# A Two-Helix Minibinder on a Pentapeptide Repeat Protein

The target is a pentapeptide repeat-containing protein from Gimesia, possibly one domain of it.

Target sequence: MLIAACFPDLQNGNIASISDILRETRMAIPEHEAVVRQGAKSLSLWRMSHPQVKLNLKEADLSGLDLYKIRLRKADLRDANLFRTNLSCADLSEADLSGANLCDADLMCTNLSGANLTGADFSNANLIETDFSWADLSDGNLENAILKNINLNHAIGVDLSTITVDAVAENKTEPPVLRQK

Starting minibinder, 72 residues: SKEEIMENLAEAMEILGRTQPREARAAREVRRARGGSRRARRRAERSLAKKRRRVKRVLILIMLLMMQLMQQ

The predicted pose of the binder on its target:
């Protein structure tokens, strides 16, 4: 009964199903988390000997770190704690950030294109010049986030009626305000 | 194999050892948030609920692996 509620596929006693559940239960790989905690330079050096490794940072505690310009493209950051983290100018394109805590994070000029941001918390985040193109923002929290010059092309799950006119207007290709009225 | 089950069990036990302190921290954050804003309370409560679900899933996985081992 309890097993069926938590793991419906496992009712058949399938060993492959248990292995699948363990794989989904895994957290950040300690080596990956350690090198990311050391910052962008350390990660770049580490990648020289690990060029094709996809980073597993699931549920990692990366809060308060300075990750300026870090390259986390396609990383698994599901449910990661990025509270008050400096991610300005980082590349998080195509990363899985579903459920991540990005409250108070600095994401200025950050590439989040194609990212899974489902249920992510961006409250109070700095999102100036953040690229959300093709991202999934469903069930996300943008309360009190600073939204200026953001790219929402092909983004989904954003309620445009809750975004201020200034934030949306500055994401257009139209010339600056100095144009004639 | 018995060896594979033992390795999976050891890994699940390590995951539990990493998740339980995070759940305990989330519970403390809920208690601290009781004097705070509604938004802070809701954020802390959602975080705790997530951590509790994860601990529960890990515990069930450990139980299943132990049962699998006993069938060897």
């Amino acid at each position: 009964m309890l097993i069926a509620a938590c793991f419906p596929d496992l009712q058949n006693g399938n060993i492959a199903s248990i292995s699948d559940i363990l794989r989904e239960t895994r957290m950040a790989i300690p080596e990956h988390e350690a090198v990311v905690r050391q910052g962008a330079k350390s990660l770049s050096l580490w990648r020289m000997s690990h060029p094709q490794v996809k980073l597993n940072l699931k549920e990692a505690d990366l809060s308060g770190l300075d990750l300026y310009k870090i390259r986390l493209r396609k990383a698994d950051l599901r449910d990661a704690n990025l509270f008050r983290t400096n991610l300005s100018c980082a590349d998080l394109s195509e990363a899985d950030l579903s459920g991540a805590n990005l409250c108070d994070a600095d994401l200025m000029c950050t590439n989040l294109s194609g990212a899974n941001l489902t249920g992510a918390d961006f409250s109070n985040a700095n999102l100036i010049e953040t690229d959300f193109s093709w991202a999934d923002l469903s069930d996300g929290n943008l309360e009190n986030a600073i939204l200026k010059n953001i790219n929402l092309n092909h983004a989904i799950g954003v309620d445009l009626s809750t975004i201020t006119v200034d934030a949306v207007a500055e994401n257009k290709t139209e010339p600056p305000v100095l144009r004639q009225k | 194999s018995k060896e594979e089950i033992m390795e999976n069990l050891a890994e699940a036990m390590e995951i539990l050892g990493r998740t339980q302190p995070r759940e305990a921290r989330a519970a403390r954050e809920v208690r601290r948030a009781r004097g705070g804003s509604r938004r802070a309370r809701r954020r802390a409560e959602r975080s705790l609920a997530k951590k509790r679900r994860r601990v529960k899933r890990v515990l069930i996985l450990i139980m299943l692996l132990m049962m699998q081992l006993m069938q060897q």

The site has two characters. Near the target's N-terminus, helices and a short loop present greasy side chains, among them L2, C6, F7, I18, I21 and L22, with T25 and the charged E24 and R26 close by. Beyond them, loops offer mostly polar and acidic groups, including E59, D61, D79, N81, N101, D104 and E143. The binder lays two helices, helix 1 and helix 2, over this surface.

All structures and outcomes here are computed, not measured: a model predicts the complex, and its scoring of the interface decides whether an edit counts as helping or hurting. Each trial edits the baseline, the best design so far.

## Helix 2 and the first contacts of helix 1

Trial 1. The starting design has no settled predicted placement, so the old contacts of R39, S47 and I60, all on helix 2, cannot be read. What happens with R39->H/S47->E/I60->V?

Result: The edited design scores above the start and becomes the baseline. In its modelled pose, E47 hydrogen-bonds to target N101, V60 packs against C6 and F7, and H39 only grazes E143. A small greasy side chain plausibly suits C6 and F7, but the three edits are not separated.

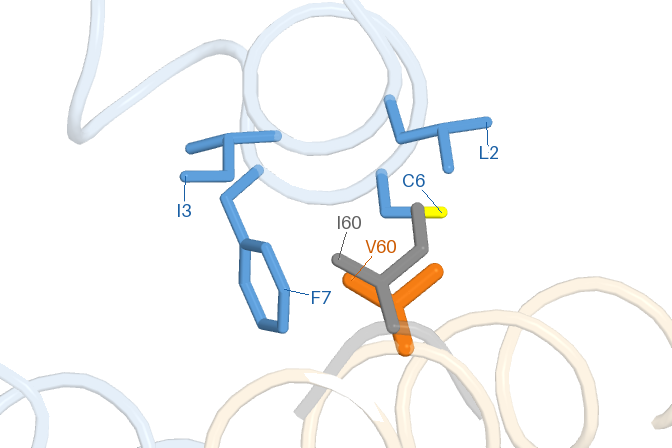
Close-up of I60->V, with the old side chain in gray, the new one in orange and target residues L2, I3, C6 and F7 in blue. Only one of the repeated predictions is pictured each time, with dashes for its possible hydrogen bonds; the text goes by what most predictions agree on, which may be fewer bonds.

Trial 2. I5 and P21 sit on helix 1, and neither has a steady target contact. What does I5->L/P21->A do?

Result: Predicted affinity decreases, and the baseline stays. The model no longer finds a placement it trusts. With no contacts at either position beforehand, the interface does not explain the drop.

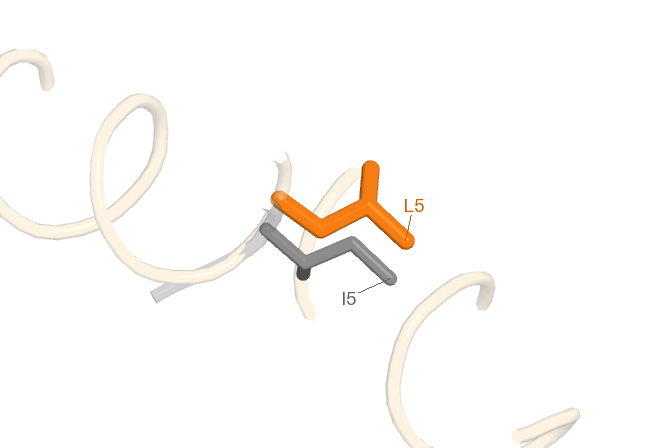
Close-up of I5->L, where no target residue is close enough to be drawn.

Trial 3. On helix 1, E11 packs against target L22 and R26 and forms a salt bridge with R26. On helix 2, R57 packs on C6 and F7 and hydrogen-bonds to the backbone of C6, while L64 packs on I3. How does E11->D/R57->L/L64->I fare?

Result: The variant comes out behind in the prediction, without a reliable pose, so the baseline is kept. L57 cannot supply the side-chain hydrogen bond that R57 gives C6, which may contribute, though the three edits share the result.

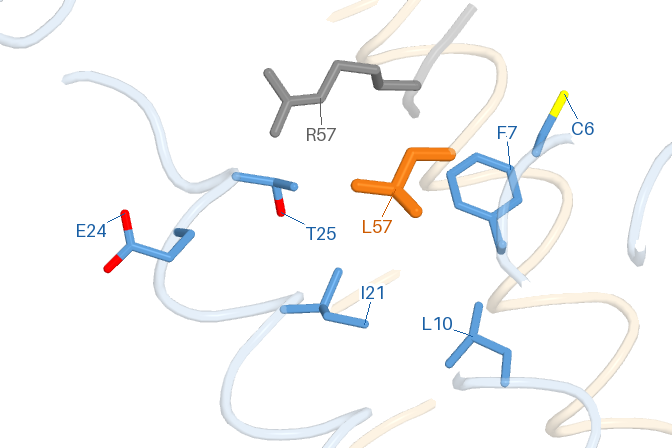
Close-up of R57->L, with target residues C6, F7, L10, I21, E24 and T25.

Trial 4. R22, on helix 1, packs on target M27, pairs with E33 in a salt bridge and hydrogen-bonds to the backbone of E59. K51, on helix 2, makes slight contact with E59, and L64 packs on I3. What follows from R22->D/K51->N/L64->I?

Result: The variant is predicted to bind far worse, and the baseline does not move. No dependable placement remains. D22 would bring a negative charge towards E33, where R22 brought a positive one, a likely part of the loss.

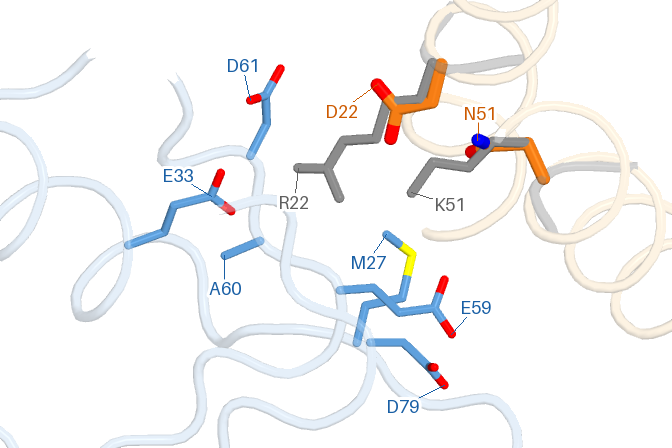
Close-up of R22->D and K51->N, laid onto the earlier design's pose, with target residues M27, E33, E59, A60, D61 and D79.

Trial 5. R54, on helix 2, has mixed surroundings: it packs on target T25 and E59, hydrogen-bonds to the backbone of T25 and forms a salt bridge with E59, yet lies near the like-charged K58. Q68, near the end of the same helix, packs on I18. What does R54->T/Q68->Y change?

Result: The edited design underperforms in silico and is set aside. Its pose is uncertain. T54 gives up the salt bridge but also the crowding with K58, so the old contacts alone do not settle the cause, and Y68 may matter too.

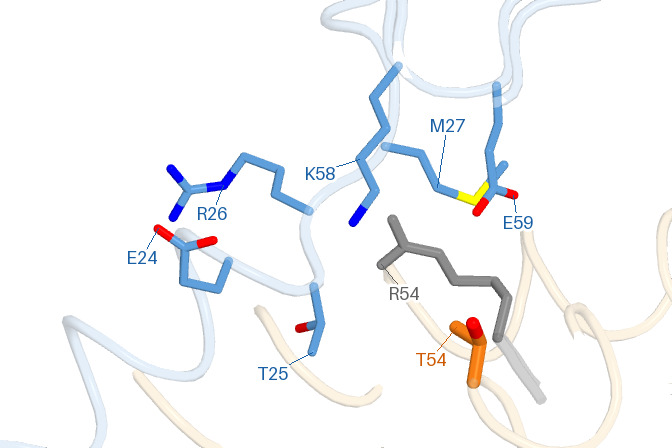
Close-up of R54->T, with target residues E24, T25, R26, M27, K58 and E59.

## Helix 2 between T25 and I18

Trial 6. R54 still has the contacts just described, and V58, one turn further along helix 2, packs on target T25. What does R54->S/V58->A do?

Result: This pair scores above the baseline and replaces it. S54 hydrogen-bonds to E59, and A58 touches T25 only lightly. Elsewhere K50 gains contact with D79 and L64 with I18; K56 and V60 lose C6, L65 loses I18, and R57 now lies near K58. S54 may help by keeping a polar link to E59 without a positive charge of its own beside K58, but A58 arrives with it.

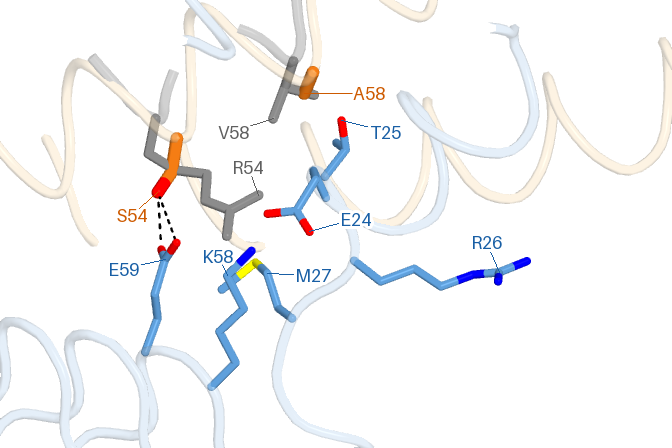
Close-up of R54->S and V58->A, with target residues E24, T25, R26, M27, K58 and E59.

Trial 7. R42 has no steady target contact, and L65 lightly touches target I18; both are on helix 2. What is the effect of R42->K/L65->R?

Result: Predicted affinity decreases by a large margin, and the baseline holds. The model loses confidence in the pose. A charged side chain at 65, beside greasy I18, is the likelier problem, since R42->K preserves charge, but the edits are not tested apart.

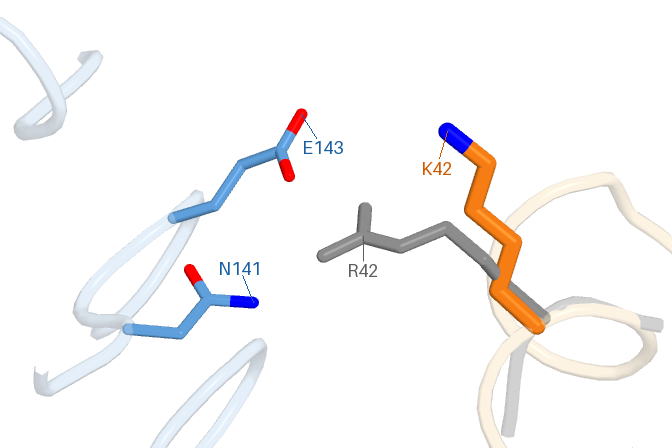
Close-up of R42->K, laid onto the earlier design's pose, with target residues N141 and E143.

Trial 8. A58 lies lightly against target T25, and L64 packs on I3 and I18. How does A58->N/L64->V compare?

Result: Far below the baseline, which is retained; no firm placement is predicted. V64 has less greasy surface than L64 to offer I3 and I18, a possible reason, while N58 adds a bulkier polar group whose share is unknown.

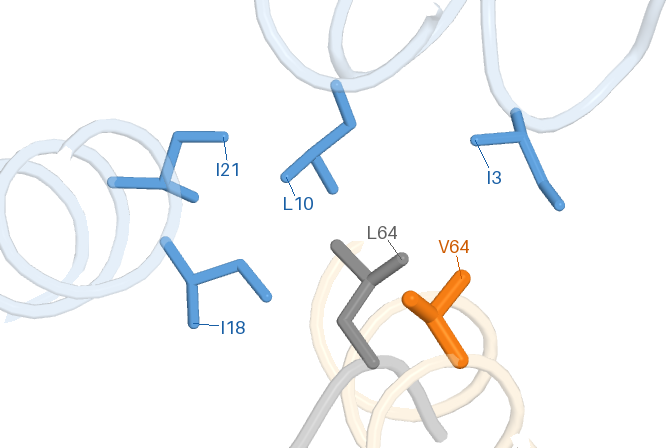
Close-up of L64->V, with target residues I3, L10, I18 and I21.

Trial 9. E11 forms a salt bridge with target R26, E47 packs on and hydrogen-bonds to N101, and L64 packs on I3 and I18. What does E11->K/E47->D/L64->F do?

Result: The variant is predicted to bind much worse, again with no trustworthy pose, and the baseline remains. K11 would set positive against positive at R26, which probably hurts. The parts played by D47 and F64 cannot be told apart from it.

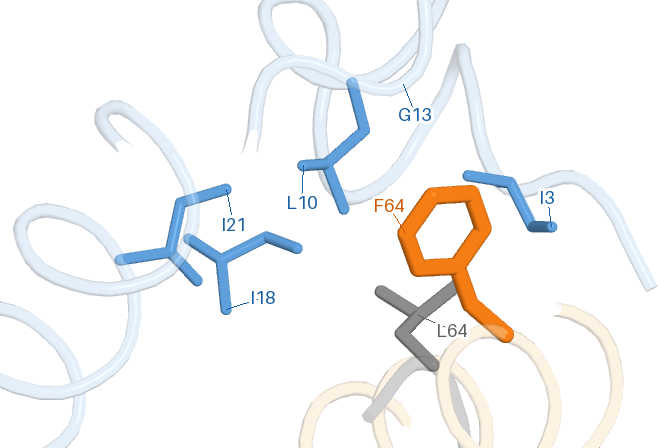
Close-up of L64->F, with target residues I3, L10, G13, I18 and I21.

## Helix 1 at D61, and the pocket around L61

Trial 10. R25, on helix 1, forms a salt bridge with target D61. G17 on helix 1 and A44 on helix 2 have no steady contact. What happens with G17->R/R25->K/A44->T?

Result: The triple edit outperforms the baseline in silico and takes its place. K25 keeps the salt bridge with D61, as its positive charge allows, and R17 and T44 still touch nothing steadily. E47 gains packing on N81. These contacts show what is preserved more clearly than why the design improves.

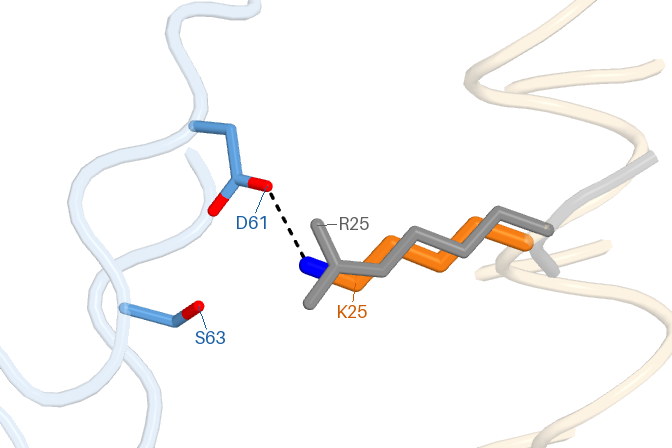
Close-up of R25->K, with target residues D61 and S63.

Trial 11. R57 hydrogen-bonds to the backbone of target C6 and packs on C6, F7 and T25, with K58 nearby. L61 packs on I21, L22 and T25, and L64 on I18. What does R57->I/L61->F/L64->W do?

Result: It falls far behind in the prediction, and the baseline is unchanged. No confident arrangement survives. I57 cannot make the side-chain hydrogen bond to C6, and two larger aromatic rings may crowd the greasy surface; the trial does not weigh one against the other.

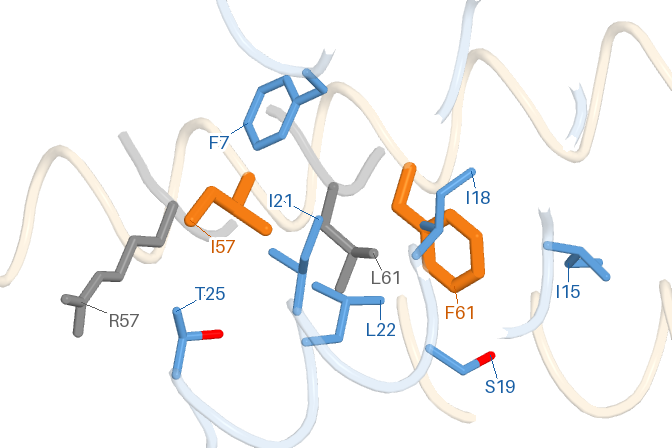
Close-up of R57->I and L61->F, with target residues F7, I15, I18, S19, I21, L22 and T25.

Trial 12. H39 packs on target C103 and hydrogen-bonds to D104 and N124, while L61 packs on I21, L22 and T25. What does H39->V/L61->I change?

Result: The variant scores far below the baseline, which carries on. Here the pose is still readable: V39 packs on E143 instead, I61 touches I18, I21 and L22 but not T25, and R43 gains N101. Valine's side chain cannot hydrogen-bond to D104 or N124, a probable cost, though I61 may share the blame.

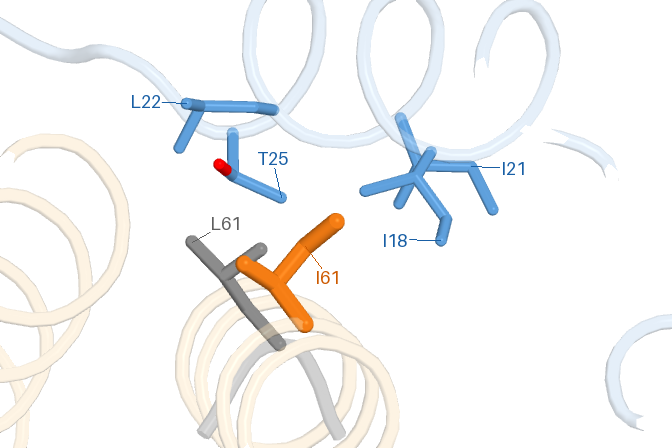
Close-up of L61->I, with target residues I18, I21, L22 and T25.

Trial 13. R57, with the same contacts to C6, F7 and T25 and the same nearness to K58, is edited alone. What does R57->K do?

Result: Predicted affinity is about level, so the baseline is not replaced. K57 still packs on C6 and F7 near K58, but loses T25 and the hydrogen bond to C6's backbone. Keeping a long, positively charged side chain is probably enough to hold the score.

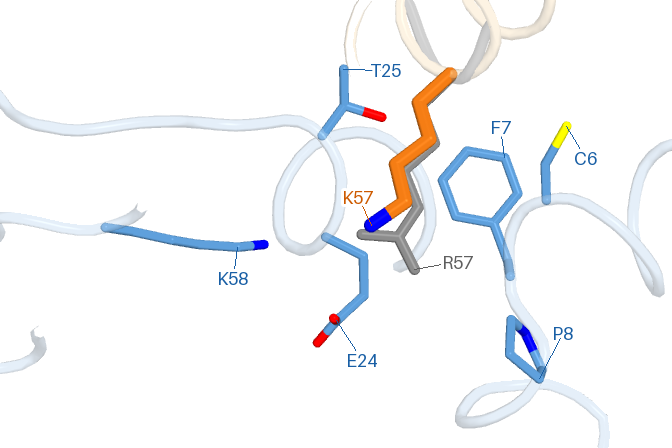
Close-up of R57->K, with target residues C6, F7, P8, E24, T25 and K58.

Trial 14. L61 packs on target I21, L22 and T25. With nothing else edited, what does L61->Y do?

Result: It is predicted to bind worse, and the baseline stands. Y61 touches the same three residues. Around it, E11 gains R26, I15 gains M27, and R57 hydrogen-bonds to the backbone of E24 but loses T25; L64 loses I18. The larger, partly polar tyrosine probably suits this greasy spot less well than leucine.

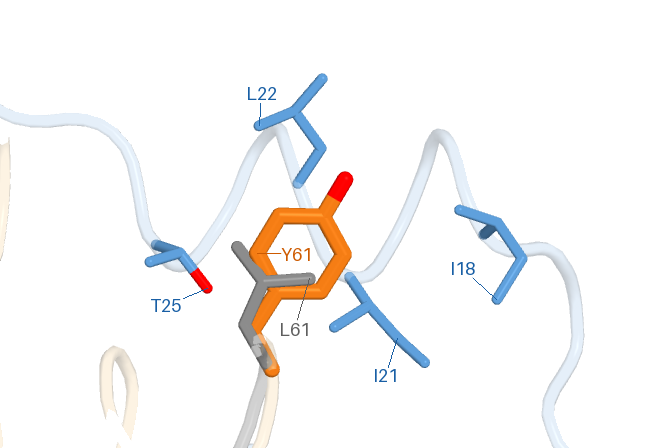
Close-up of L61->Y, with target residues I18, I21, L22 and T25.

## The E59 and D79 loops, and the helix ends

Trial 15. K51, on helix 2, grazes target E59; R31, on helix 1, has no steady contact. What does R31->E/K51->R do?

Result: The pair comes out ahead in the prediction and becomes the baseline. R51 hydrogen-bonds to the backbone of E59 and D79, E11 gains packing on R26, and E47 shifts its hydrogen bond from N101 to N81. Arginine's extra hydrogen-bonding capacity is a likely benefit; E31 still has no steady contact, and its share is unknown.

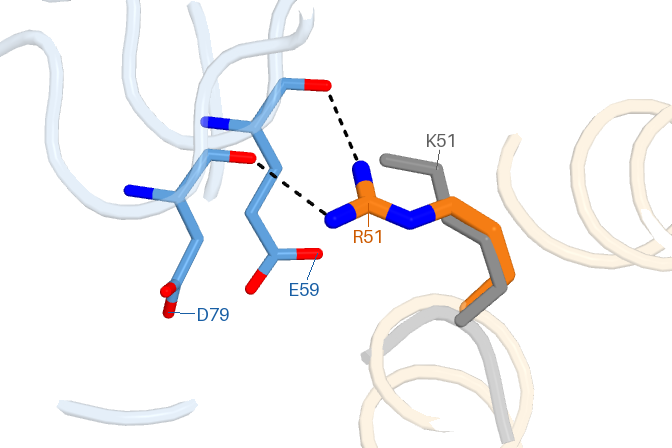
Close-up of K51->R, with target residues E59 and D79.

Trial 16. N8, on helix 1, packs on target L22, and Q68, on helix 2, packs on I18. What does N8->Q/Q68->E do?

Result: The prediction barely separates the two designs, and the baseline is kept. Q8 still packs on L22 and E68 on I18, which fits the level outcome.

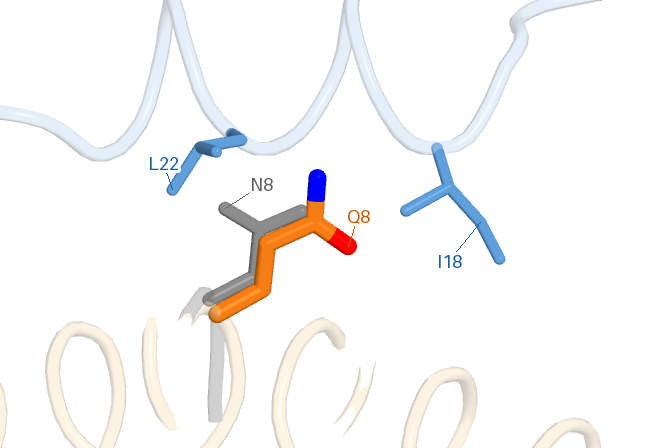
Close-up of N8->Q, with target residues I18 and L22.

Trial 17. A40, on helix 2 beside H39, has no steady target contact. What does A40->D do by itself?

Result: The edit is predicted to bind better and is carried forward as the baseline. D40 makes no steady contact either, but neighbouring H39 gains packing on S123. The contacts do not show how the aspartate brings this about.

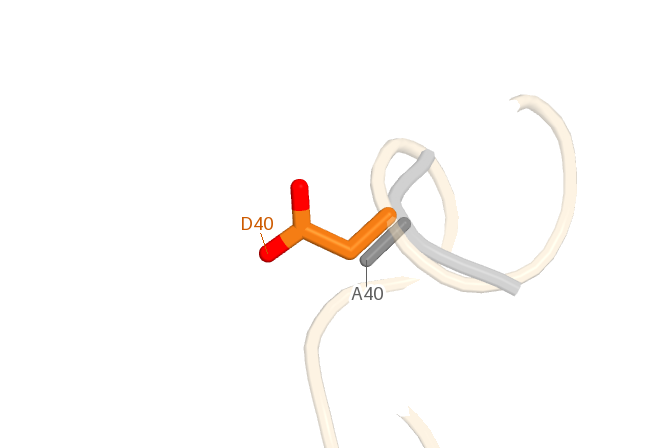
Close-up of A40->D, where no target residue is close enough to be drawn.

Trial 18. I15, on helix 1, packs on target T25 and R26. E47 packs on and hydrogen-bonds to N81. R57 packs on C6 and F7, hydrogen-bonds to C6's backbone and forms a salt bridge with E59, with K58 nearby. What does I15->L/E47->A/R57->E do?

Result: The variant scores far below the baseline, with no credible pose, and is not kept. E57 would face E59 with like charge, and A47 cannot hydrogen-bond through its side chain to N81. Either could contribute; the trial does not say how much.

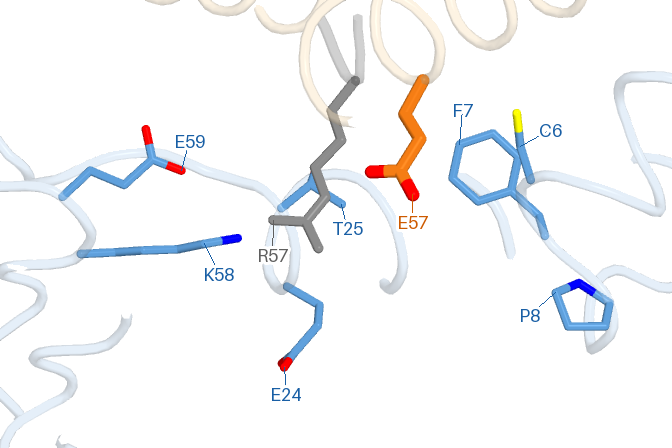
Close-up of R57->E, with target residues C6, F7, P8, E24, T25, K58 and E59.

The best design overall is the one from trial 17, predicted to bind far better than the start.

Final minibinder sequence: SKEEIMENLAEAMEILRRTQPREAKAAREVERARGGSRHDRRRTERELAKRRRSVKRALVLIMLLMMQLMQQ

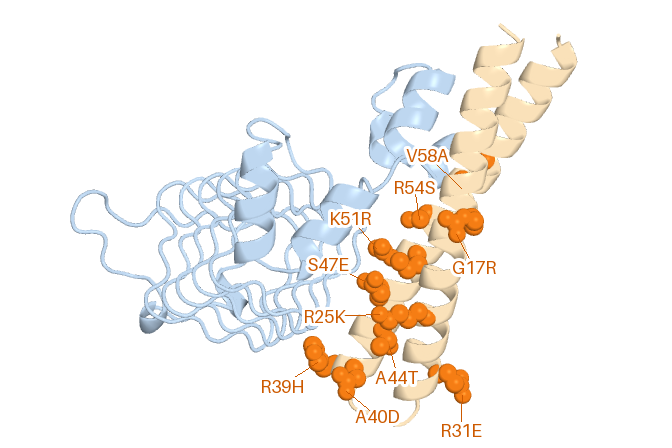
The whole final complex, with the target in pale blue, the binder in pale orange and the side chains that differ from the start as orange spheres.

## What this target wants from a binder

The predictions favor a greasy strip on helix 2 against the target's N-terminal helices. Position 61 is the clearest case: leucine packs on I21, L22 and T25, and tyrosine alone scores worse. V60 covers L2 and F7. Leucine at 64 is a cautious choice, since every replacement there appears only in losing combinations.

Position 57 favors a long, positively charged side chain beside C6, F7 and E59. Lysine roughly matches arginine, while leucine, isoleucine and glutamate all appear in losing groups.

Around this strip, charge should complement the target. In the final model, E11 pairs with R26, R22 with E33, K25 with D61, R38 with E143, R46 with D121 and R53 with D79. Reversed charges at 11 and 22 occur only in variants predicted to be far worse, though never alone.

The polar loops favor side chains that can hydrogen-bond: H39 to D104 and N124, E47 to N81, R51 to the backbone of E59 and D79, and S54 to E59. The support for these comes from combined edits, so it is suggestive. Position 68 seems more tolerant, as glutamine and glutamate both pack on I18 with little predicted difference.

What to avoid, on this evidence, is a charge beside I18, a bulky ring at 61, or a negative charge facing E33 or E59. Positions without contacts still deserve attention: A40->D improves the prediction without touching the target.